# Binder mutations at the interface with a DUF465 domain-containing protein

The target was a bacterial DUF465 domain-containing protein.

Target sequence: MSADLINIDSIMGQNHDLQHEFPEFSELIDRLWETDENFAHLADDYTRLNREVIRIEKGVEPRDNQYCEDVKKKRLLHKDRIYAVLISN

Starting minibinder sequence: SVKKKVRKEFKKKGLSEKEIDRYIMIMRIIAIMAETEEEKKEFLKKIPQLKPYAKDIEEFKKEILA

In silico complex, binder last:
Amino acid sequence: MSADLINIDSIMGQNHDLQHEFPEFSELIDRLWETDENFAHLADDYTRLNREVIRIEKGVEPRDNQYCEDVKKKRLLHKDRIYAVLISN
Amino acid sequence: SVKKKVRKEFKKKGLSEKEIDRYIMIMRIIAIMAETEEEKKEFLKKIPQLKPYAKDIEEFKKEILA
């Protein structure tokens, strides 16, 4: 008997979690996050950057525009690196 | 490590490898996303199965931030 799958959208919001960004790689993402230390660091950093963007955009942590853009650029770089790892597996 | 400890406990509860991978990933996400104890409690309301692992989530946070 398996437990019900947990809906990450209810935990993180829908727009930017890796499972939502790469639905075709959902099982691979789960496995690599657990088993591949380099992937885990990329995915952790992506999650941290995503949280920071969300907090800035909600006004909980106000930052100037340049800072916000820099965080968004870092998030995109991490997403691209994650994609490269996913297609190599 | 926290992953090894928690994985062993989930195996004792009869969870499949897929379920364990998913729960561990969610614990890592909560560890990264929650900056305060109150935020962690709010996340855990959404996934009560992980409430007993609040201390393990804090250990994850320490490992991730190291």

All structures and effects on binding described here were computed, and none was measured.

## Helix 2 and its neighbours

The first mutant carried Asp21Ala, in helix 2 of the binder. Asp21 had no assignable contacts, because the starting design could not be placed reliably on the target. The mutation was predicted to stabilize the complex greatly, and the mutant became the best design so far. Ala21 rested against the target's Asp30, which suggests that the original aspartate had been repelled by a like charge.

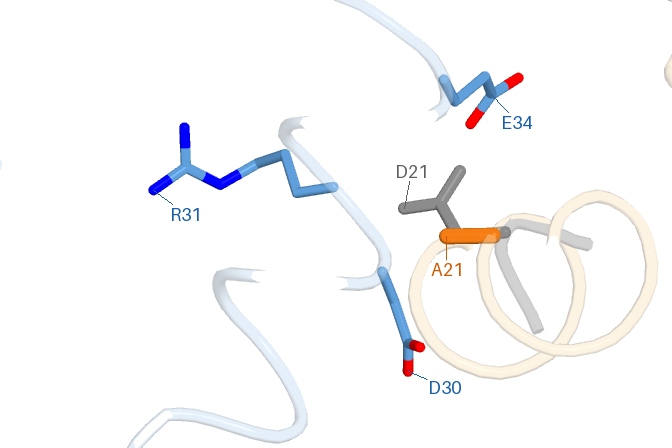
Asp21Ala near target Asp30, Arg31 and Glu34, with the old side chain in gray, the new one in orange and target residues in blue. Each close-up shows one of several predicted models, with close polar atoms joined by dashes; the discussion ignores those that don't recur across predictions.

Met33Phe replaced a helix 2 methionine that lay against the target's Met12, Thr47 and Arg51. This mutant ranked lower than the best design so far. Phe33 kept those partners, reached Ile54 and hydrogen-bonded through its backbone to Arg51, but the binder's Arg22 lost its hydrogen bond to the backbone of target Ile6. The local gain may have come with a small shift of the helix that cost more elsewhere.

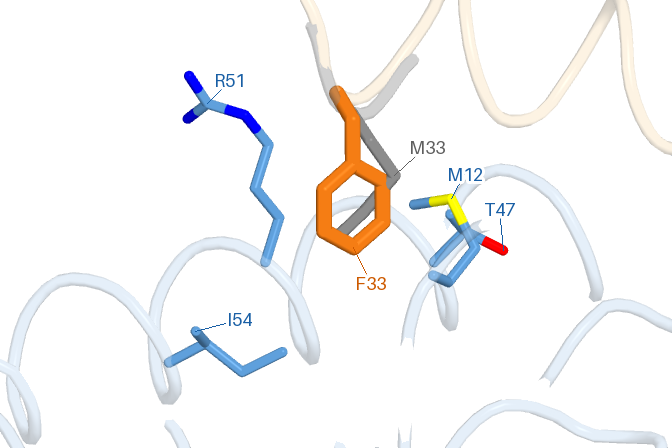
Met33Phe with target Met12, Thr47, Arg51 and Ile54.

Glu19Tyr + Ala21Leu + Glu35Lys changed helix 2 and the loop after it. Glu19 had touched the target's Ala3 and hydrogen-bonded to its backbone, Ala21 had met Asp30, and Glu35 had formed a salt bridge with Arg55. Predicted affinity fell sharply, and no dependable binding mode remained. Lys35 would bring a positive charge toward an arginine, and the larger residues at 19 and 21 might crowd the interface, but these effects could not be separated.

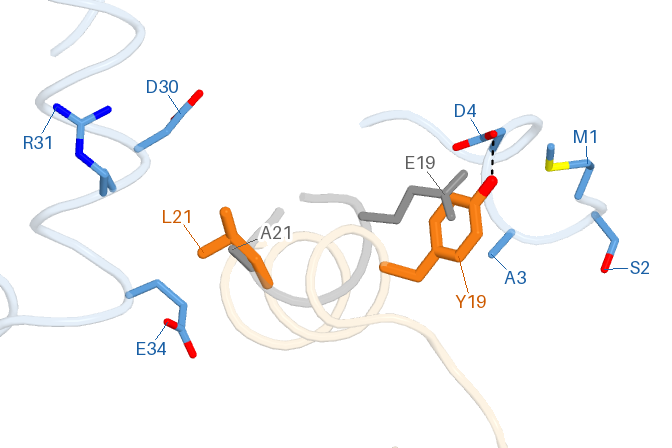
Glu19Tyr + Ala21Leu with target residues Met1 to Asp4, Asp30, Arg31 and Glu34.

Met33Lys put a charged side chain where methionine had contacted target Met12, Thr47 and Arg51. The mutant was expected to be a weaker binder. Lys33 stayed against Thr47 and Arg51, with a backbone hydrogen bond to the latter, but no longer touched Met12. The binder's Arg22 and Ile26 gained contact with target Ile8, while the hydrogen bonds from Glu19 to Ala3 and from Arg22 to Ile6 disappeared. A lysine is probably ill suited to lying between a nonpolar methionine and a positive arginine.

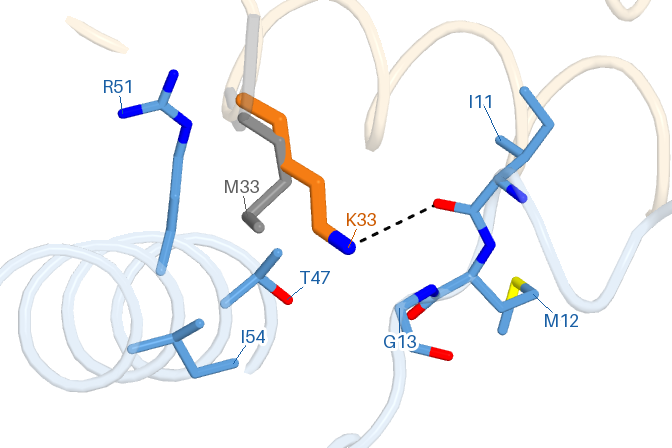
Met33Lys with target Ile11, Met12, Gly13, Thr47, Arg51 and Ile54.

Lys13Tyr + Met25Lys + Ile29Thr came next. Lys13, in helix 1, had only grazed the target's Met1. In helix 2, Met25 had lain against Ile8, Gln19 and Trp33, and Ile29 against Met12 and Trp33. The combination ranked far worse and could not be docked with confidence. Introducing a charge and a hydroxyl over a largely hydrophobic patch is a plausible cause, though no single mutation could be held responsible.

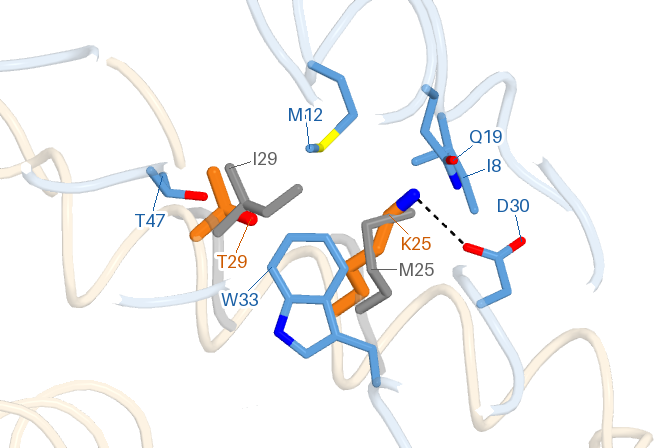
Met25Lys + Ile29Thr with target Ile8, Met12, Gln19, Asp30, Trp33 and Thr47.

Arg22Gln + Phe43Glu + Ile64His spanned helices 2, 3 and 4. Arg22 had touched target Leu5, hydrogen-bonded to Ser26 and the Ile6 backbone, and formed a salt bridge with Asp30. Phe43 had contacted Ile11, and Ile64 had contacted Asp44. These mutations were predicted to destabilize the complex severely, leaving the binder without a defined position. The mutant gave up a charge pair and made hydrophobic positions polar at the same time, so the loss could have had several sources.

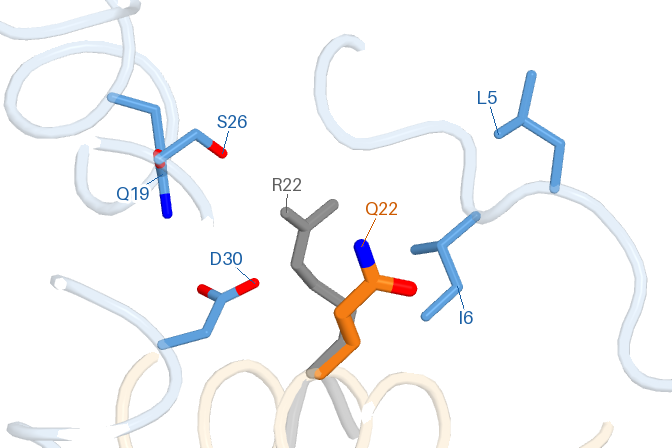
Arg22Gln with target Leu5, Ile6, Gln19, Ser26 and Asp30.

Ala21Val added a branched side chain where alanine met the target's Asp30. Predicted affinity fell. Val21 still touched Asp30, but the neighbouring Arg22 lost its close packing against that residue and its hydrogen bond to Ser26, and Glu19 lost its bond to target Ala3. Position 21 appeared to have little spare room, with valine enough to disturb the arginine beside it.

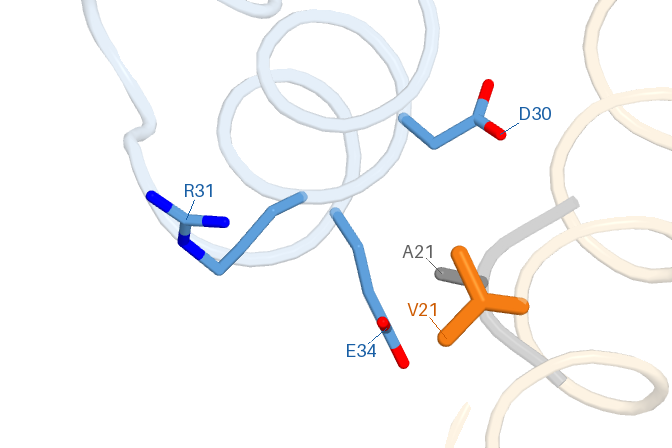
Ala21Val with target Asp30, Arg31 and Glu34.

Ile32Arg altered a helix 2 residue that had nestled against target Asp44, Thr47 and Arg48. The mutant was expected to be a much weaker binder, and its placement became uncertain. Although Asp44 offered a possible charge partner, a long arginine may not have fitted the space filled by isoleucine, and it would have approached the like-charged Arg48.

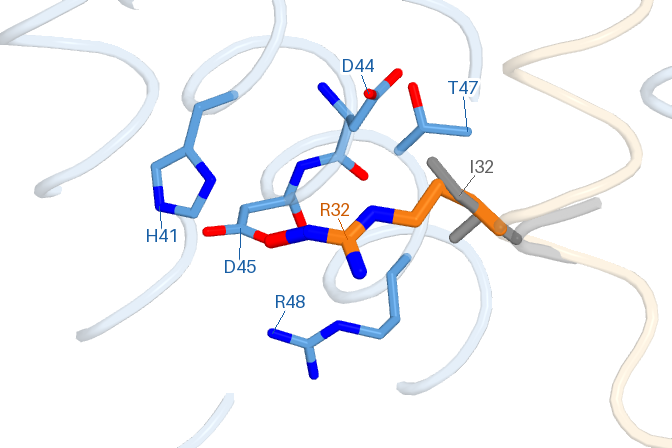
Ile32Arg with target His41, Asp44, Asp45, Thr47 and Arg48.

## Salt bridges and the residues facing target Asp30

Arg7Lys, in helix 1, exchanged a side chain that had lain against the target's Glu34 and formed a salt bridge with it. The ranking was essentially unchanged, and the mutation was not carried forward. Lys7 made the same contacts, so either positive residue seemed able to serve this site.

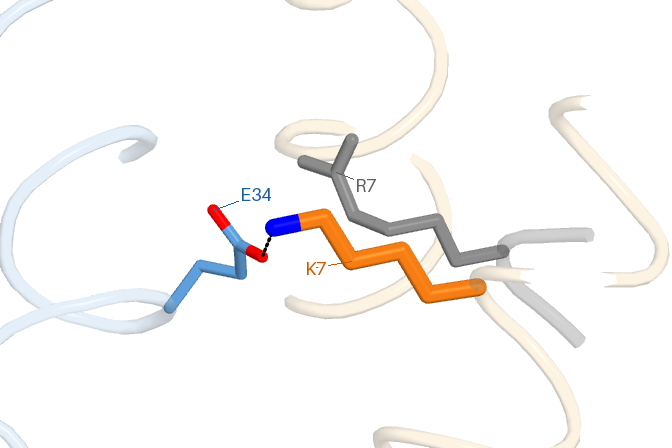
Arg7Lys with target Glu34.

Glu35Asp shortened the loop residue that had paired with target Arg55. Predicted affinity stayed about level, and the best design so far retained its glutamate. Asp35 formed a salt bridge with Arg51 instead, while the binder's Glu19 lost its hydrogen bond to Ala3. With neighbouring arginines available on the target, the shorter acid could apparently change partners at little cost.

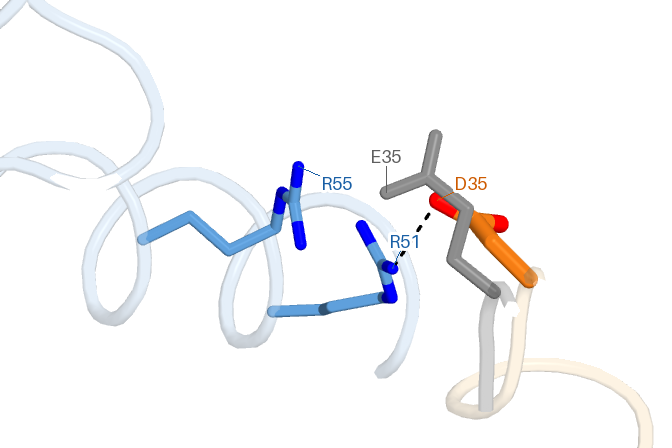
Glu35Asp with target Arg51 and Arg55.

Arg22Gln was then made alone, replacing the arginine that had engaged target Leu5, Ile6, Ser26 and Asp30. It ranked far lower, with no trustworthy model of the complex. Glutamine can form hydrogen bonds but lacks the charge and reach of arginine, which probably tied the target's N-terminal loop to the helix bearing Asp30. This mutation was thus sufficient to account for the loss in the earlier triple mutant, although its companions might also have been harmful.

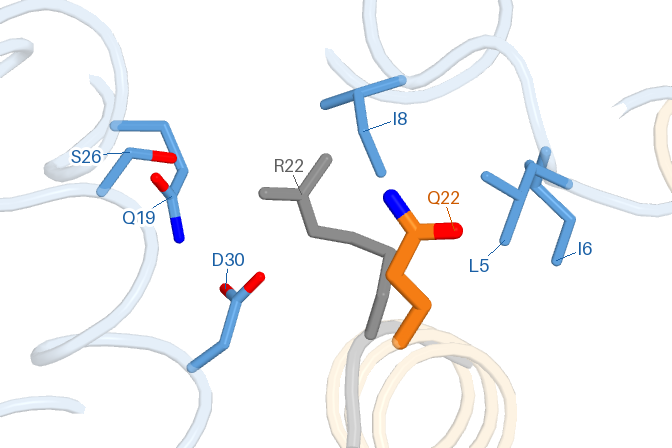
Arg22Gln with target Leu5, Ile6, Ile8, Gln19, Ser26 and Asp30.

## Contacts with the target's N-terminal region and Trp33

Met25Trp placed a large aromatic ring where methionine had touched target Ile8, Gln19 and Trp33. A large destabilization of the complex was predicted, and the binder no longer had a convincing orientation. Since tryptophan is also hydrophobic, bulk was the likelier problem, as a rigid indole could hold helix 2 away from the target.

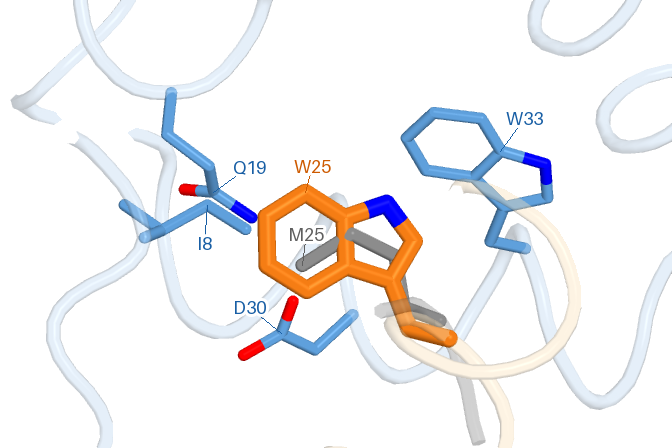
Met25Trp with target Ile8, Gln19, Asp30 and Trp33.

Lys46Pro changed a helix 3 residue that had rested on the target's Ile11. This mutant ranked worse. Pro46 only brushed Ser10, and although the binder's Ile30 picked up contact with Ile11, the hydrogen bonds from Glu19 to Ala3 and from Arg22 to Ile6 were lost. Proline lacks lysine's long aliphatic stem and may also have distorted the end of the helix.

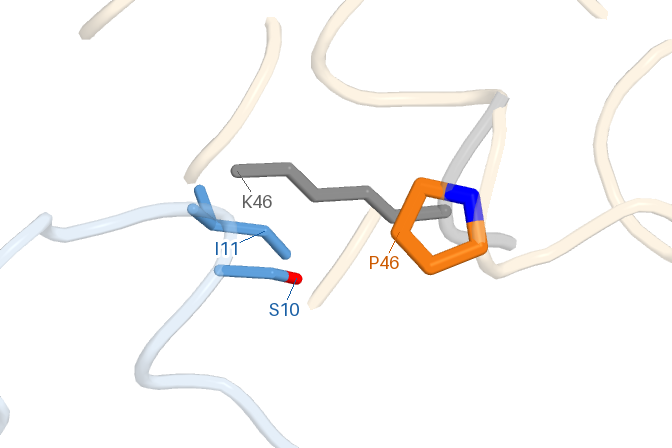
Lys46Pro with target Ser10 and Ile11.

Ile29Ala trimmed the helix 2 side chain that had packed against target Met12 and Trp33. Predicted affinity dropped steeply, and no reliable arrangement of the chains emerged. Alanine probably left a gap in the hydrophobic centre of the interface. The earlier mutant containing the smaller, polar Thr29 was consistent with this reading.

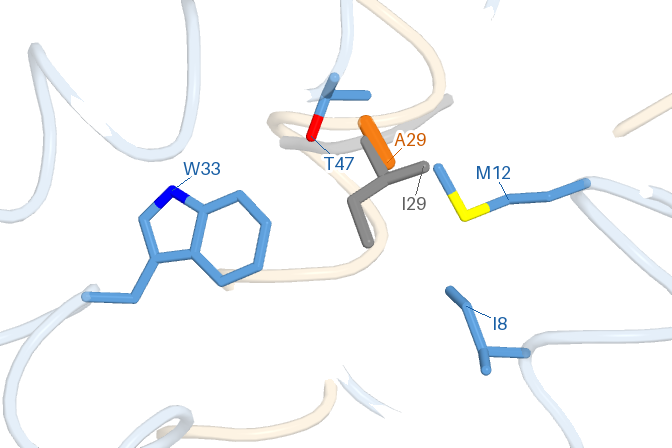
Ile29Ala with target Ile8, Met12, Trp33 and Thr47.

Leu15Gly removed a side chain, in the loop between helices 1 and 2, that had contacted the target's Met1. The result was expected to be a weaker binder. Gly15 had no persistent partner, and the hydrogen bonds from Glu19 to Ala3 and from Arg22 to Ile6 were again absent. The binder's Lys46 left Ile11 and hydrogen-bonded to the Ser10 backbone. A more flexible loop may have loosened the hold on the target's N-terminal region.

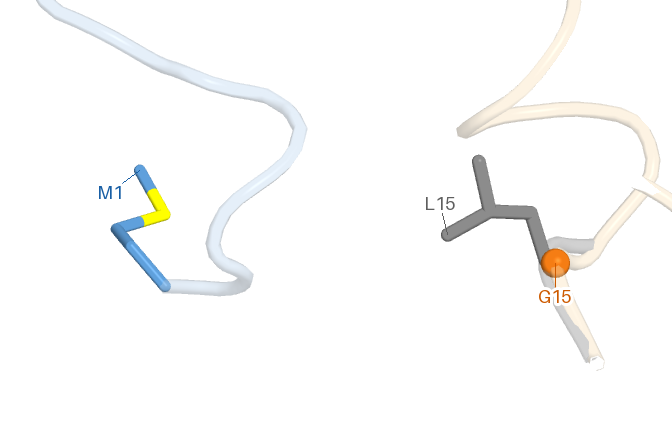
Leu15Gly with target Met1.

Met25Ala reduced to a methyl group the side chain that had met target Ile8, Gln19 and Trp33. Predicted affinity rose markedly, and this mutant, which retained Ala21, became the best design so far. Ala25 made only glancing contact with Gln19 and Asp30. The binder's Ile26 now reached Ile8, while Phe43 lost contact with Ile11. Methionine had probably been too large despite its contacts, and removing it may have let helix 2 settle more snugly. The large losses with Trp25 and with the mutant containing Lys25 fitted the same interpretation.

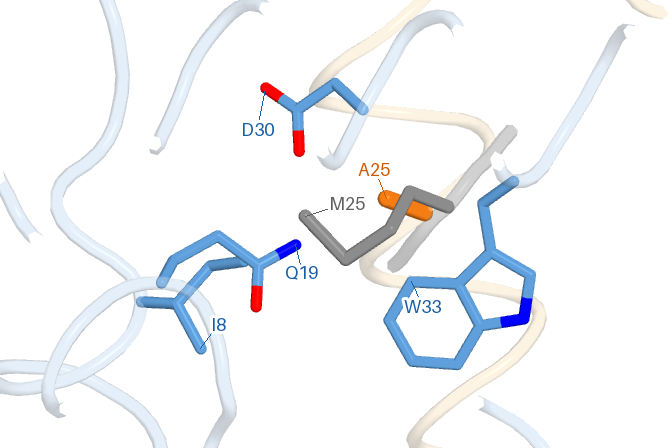
Met25Ala with target Ile8, Gln19, Asp30 and Trp33.

In this new background, Arg22Ser replaced an arginine that contacted target Leu5 and Ile8, hydrogen-bonded to the Ile6 backbone and formed a salt bridge with Asp30. The mutation was predicted to destabilize the complex strongly. Ser22 kept only faint contact with Ile6 and Asp30. As with glutamine, a shorter, neutral residue seemed unable to supply the arginine's combination of packing and charge.

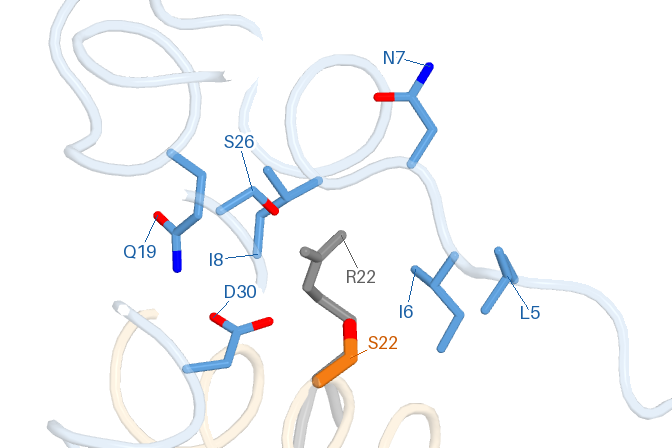
Arg22Ser with target Leu5, Ile6, Asn7, Ile8, Gln19, Ser26 and Asp30.

## Around target Met12 and Arg51

Glu35Asp + Phe43Tyr + Phe60Leu altered the loop after helix 2 together with helices 3 and 4. Glu35 had by now formed salt bridges with target Arg51 and Arg55, Phe43 had lain against Met12, and Phe60 had made no lasting contact with the target. The mutant ranked higher and became the best design so far, carrying all three mutations forward. Asp35 and Tyr43 kept their predecessors' partners, Leu60 made no steady contact, and the binder's Lys3 lost a hydrogen bond to the backbone of target Glu34. The contacts did not explain the gain. Glu35Asp alone had been neutral in an earlier background, and none of the three could be credited individually.

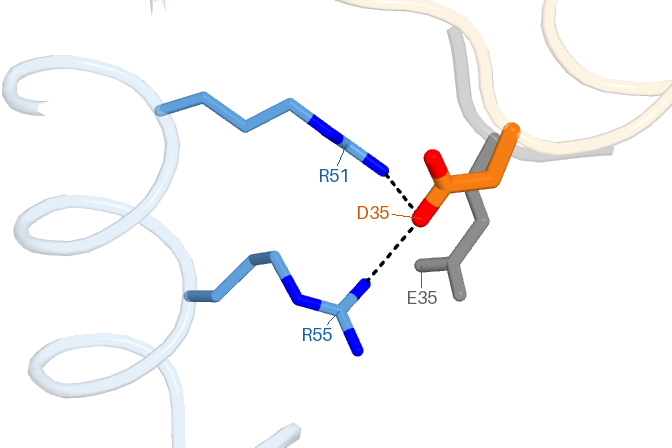
Glu35Asp with target Arg51 and Arg55.

Met33Tyr replaced a methionine that now touched target Thr47 and Arg51 and made a backbone hydrogen bond to Arg51. The mutant ranked about the same, so methionine was kept. Tyr33 preserved these interactions, reached Met12 and hydrogen-bonded to Gln14 and Asn50, while the binder's Tyr43 gained contact with Ile11. The cost of burying polar groups may have offset the new bonds. Tyrosine was tolerated where phenylalanine had not been, but their backgrounds differed, so the hydroxyl was not necessarily the reason.

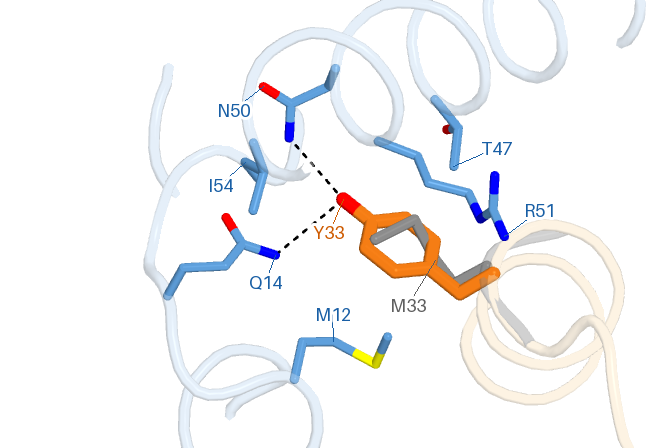
Met33Tyr with target Met12, Gln14, Thr47, Asn50, Arg51 and Ile54.

## The resulting design and the target's preferences

The best design overall carried Asp21Ala + Met25Ala + Glu35Asp + Phe43Tyr + Phe60Leu. It ranked far higher than the starting design, and its interface was predicted with confidence.

Final sequence: SVKKKVRKEFKKKGLSEKEIARYIAIMRIIAIMADTEEEKKEYLKKIPQLKPYAKDIEELKKEILA

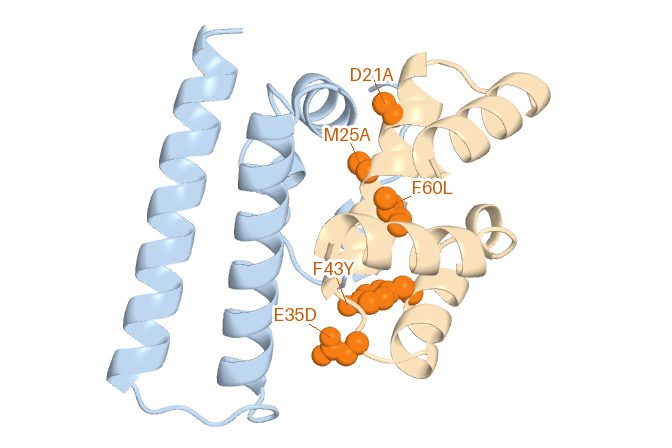
The final complex, with the target in pale blue, the binder in pale orange and side chains that differ from the start as orange spheres.

The predictions favored a binder whose helix 2 lay close against the target, with alanine at positions 21 and 25 and larger side chains around them. Arg22 anchored the helix to target Asp30 and the Ile6 backbone. Ile29 covered the hydrophobic patch of Ile8, Met12 and Trp33, and Ile32 fitted against Asp44, Thr47 and Arg48. Methionine or tyrosine suited position 33, beside Thr47 and Arg51. The binder's Tyr23, Ile26, Tyr43, Lys46 and Ile47 extended the packing over target Ile6, Ile8, Ile11 and Met12.

Complementary charges were favored around this centre: arginine or lysine at position 7 for target Glu34, and glutamate or aspartate at position 35 for Arg51 and Arg55. The modelled salt bridges from binder Lys18 to Glu27 and from Arg28 to Asp44 followed the same pattern, but were not probed by mutation.

The predictions disfavored an acid at position 21, added bulk at 21 or 25, shorter neutral residues at 22, and a small side chain at 29. They also argued against positive charge at 32 or 33, phenylalanine at 33 in the background tested, glycine at 15 and proline at 46. Extra contacts alone did not raise predicted affinity, and the largest gains came from smaller side chains that appeared to relieve repulsion or crowding.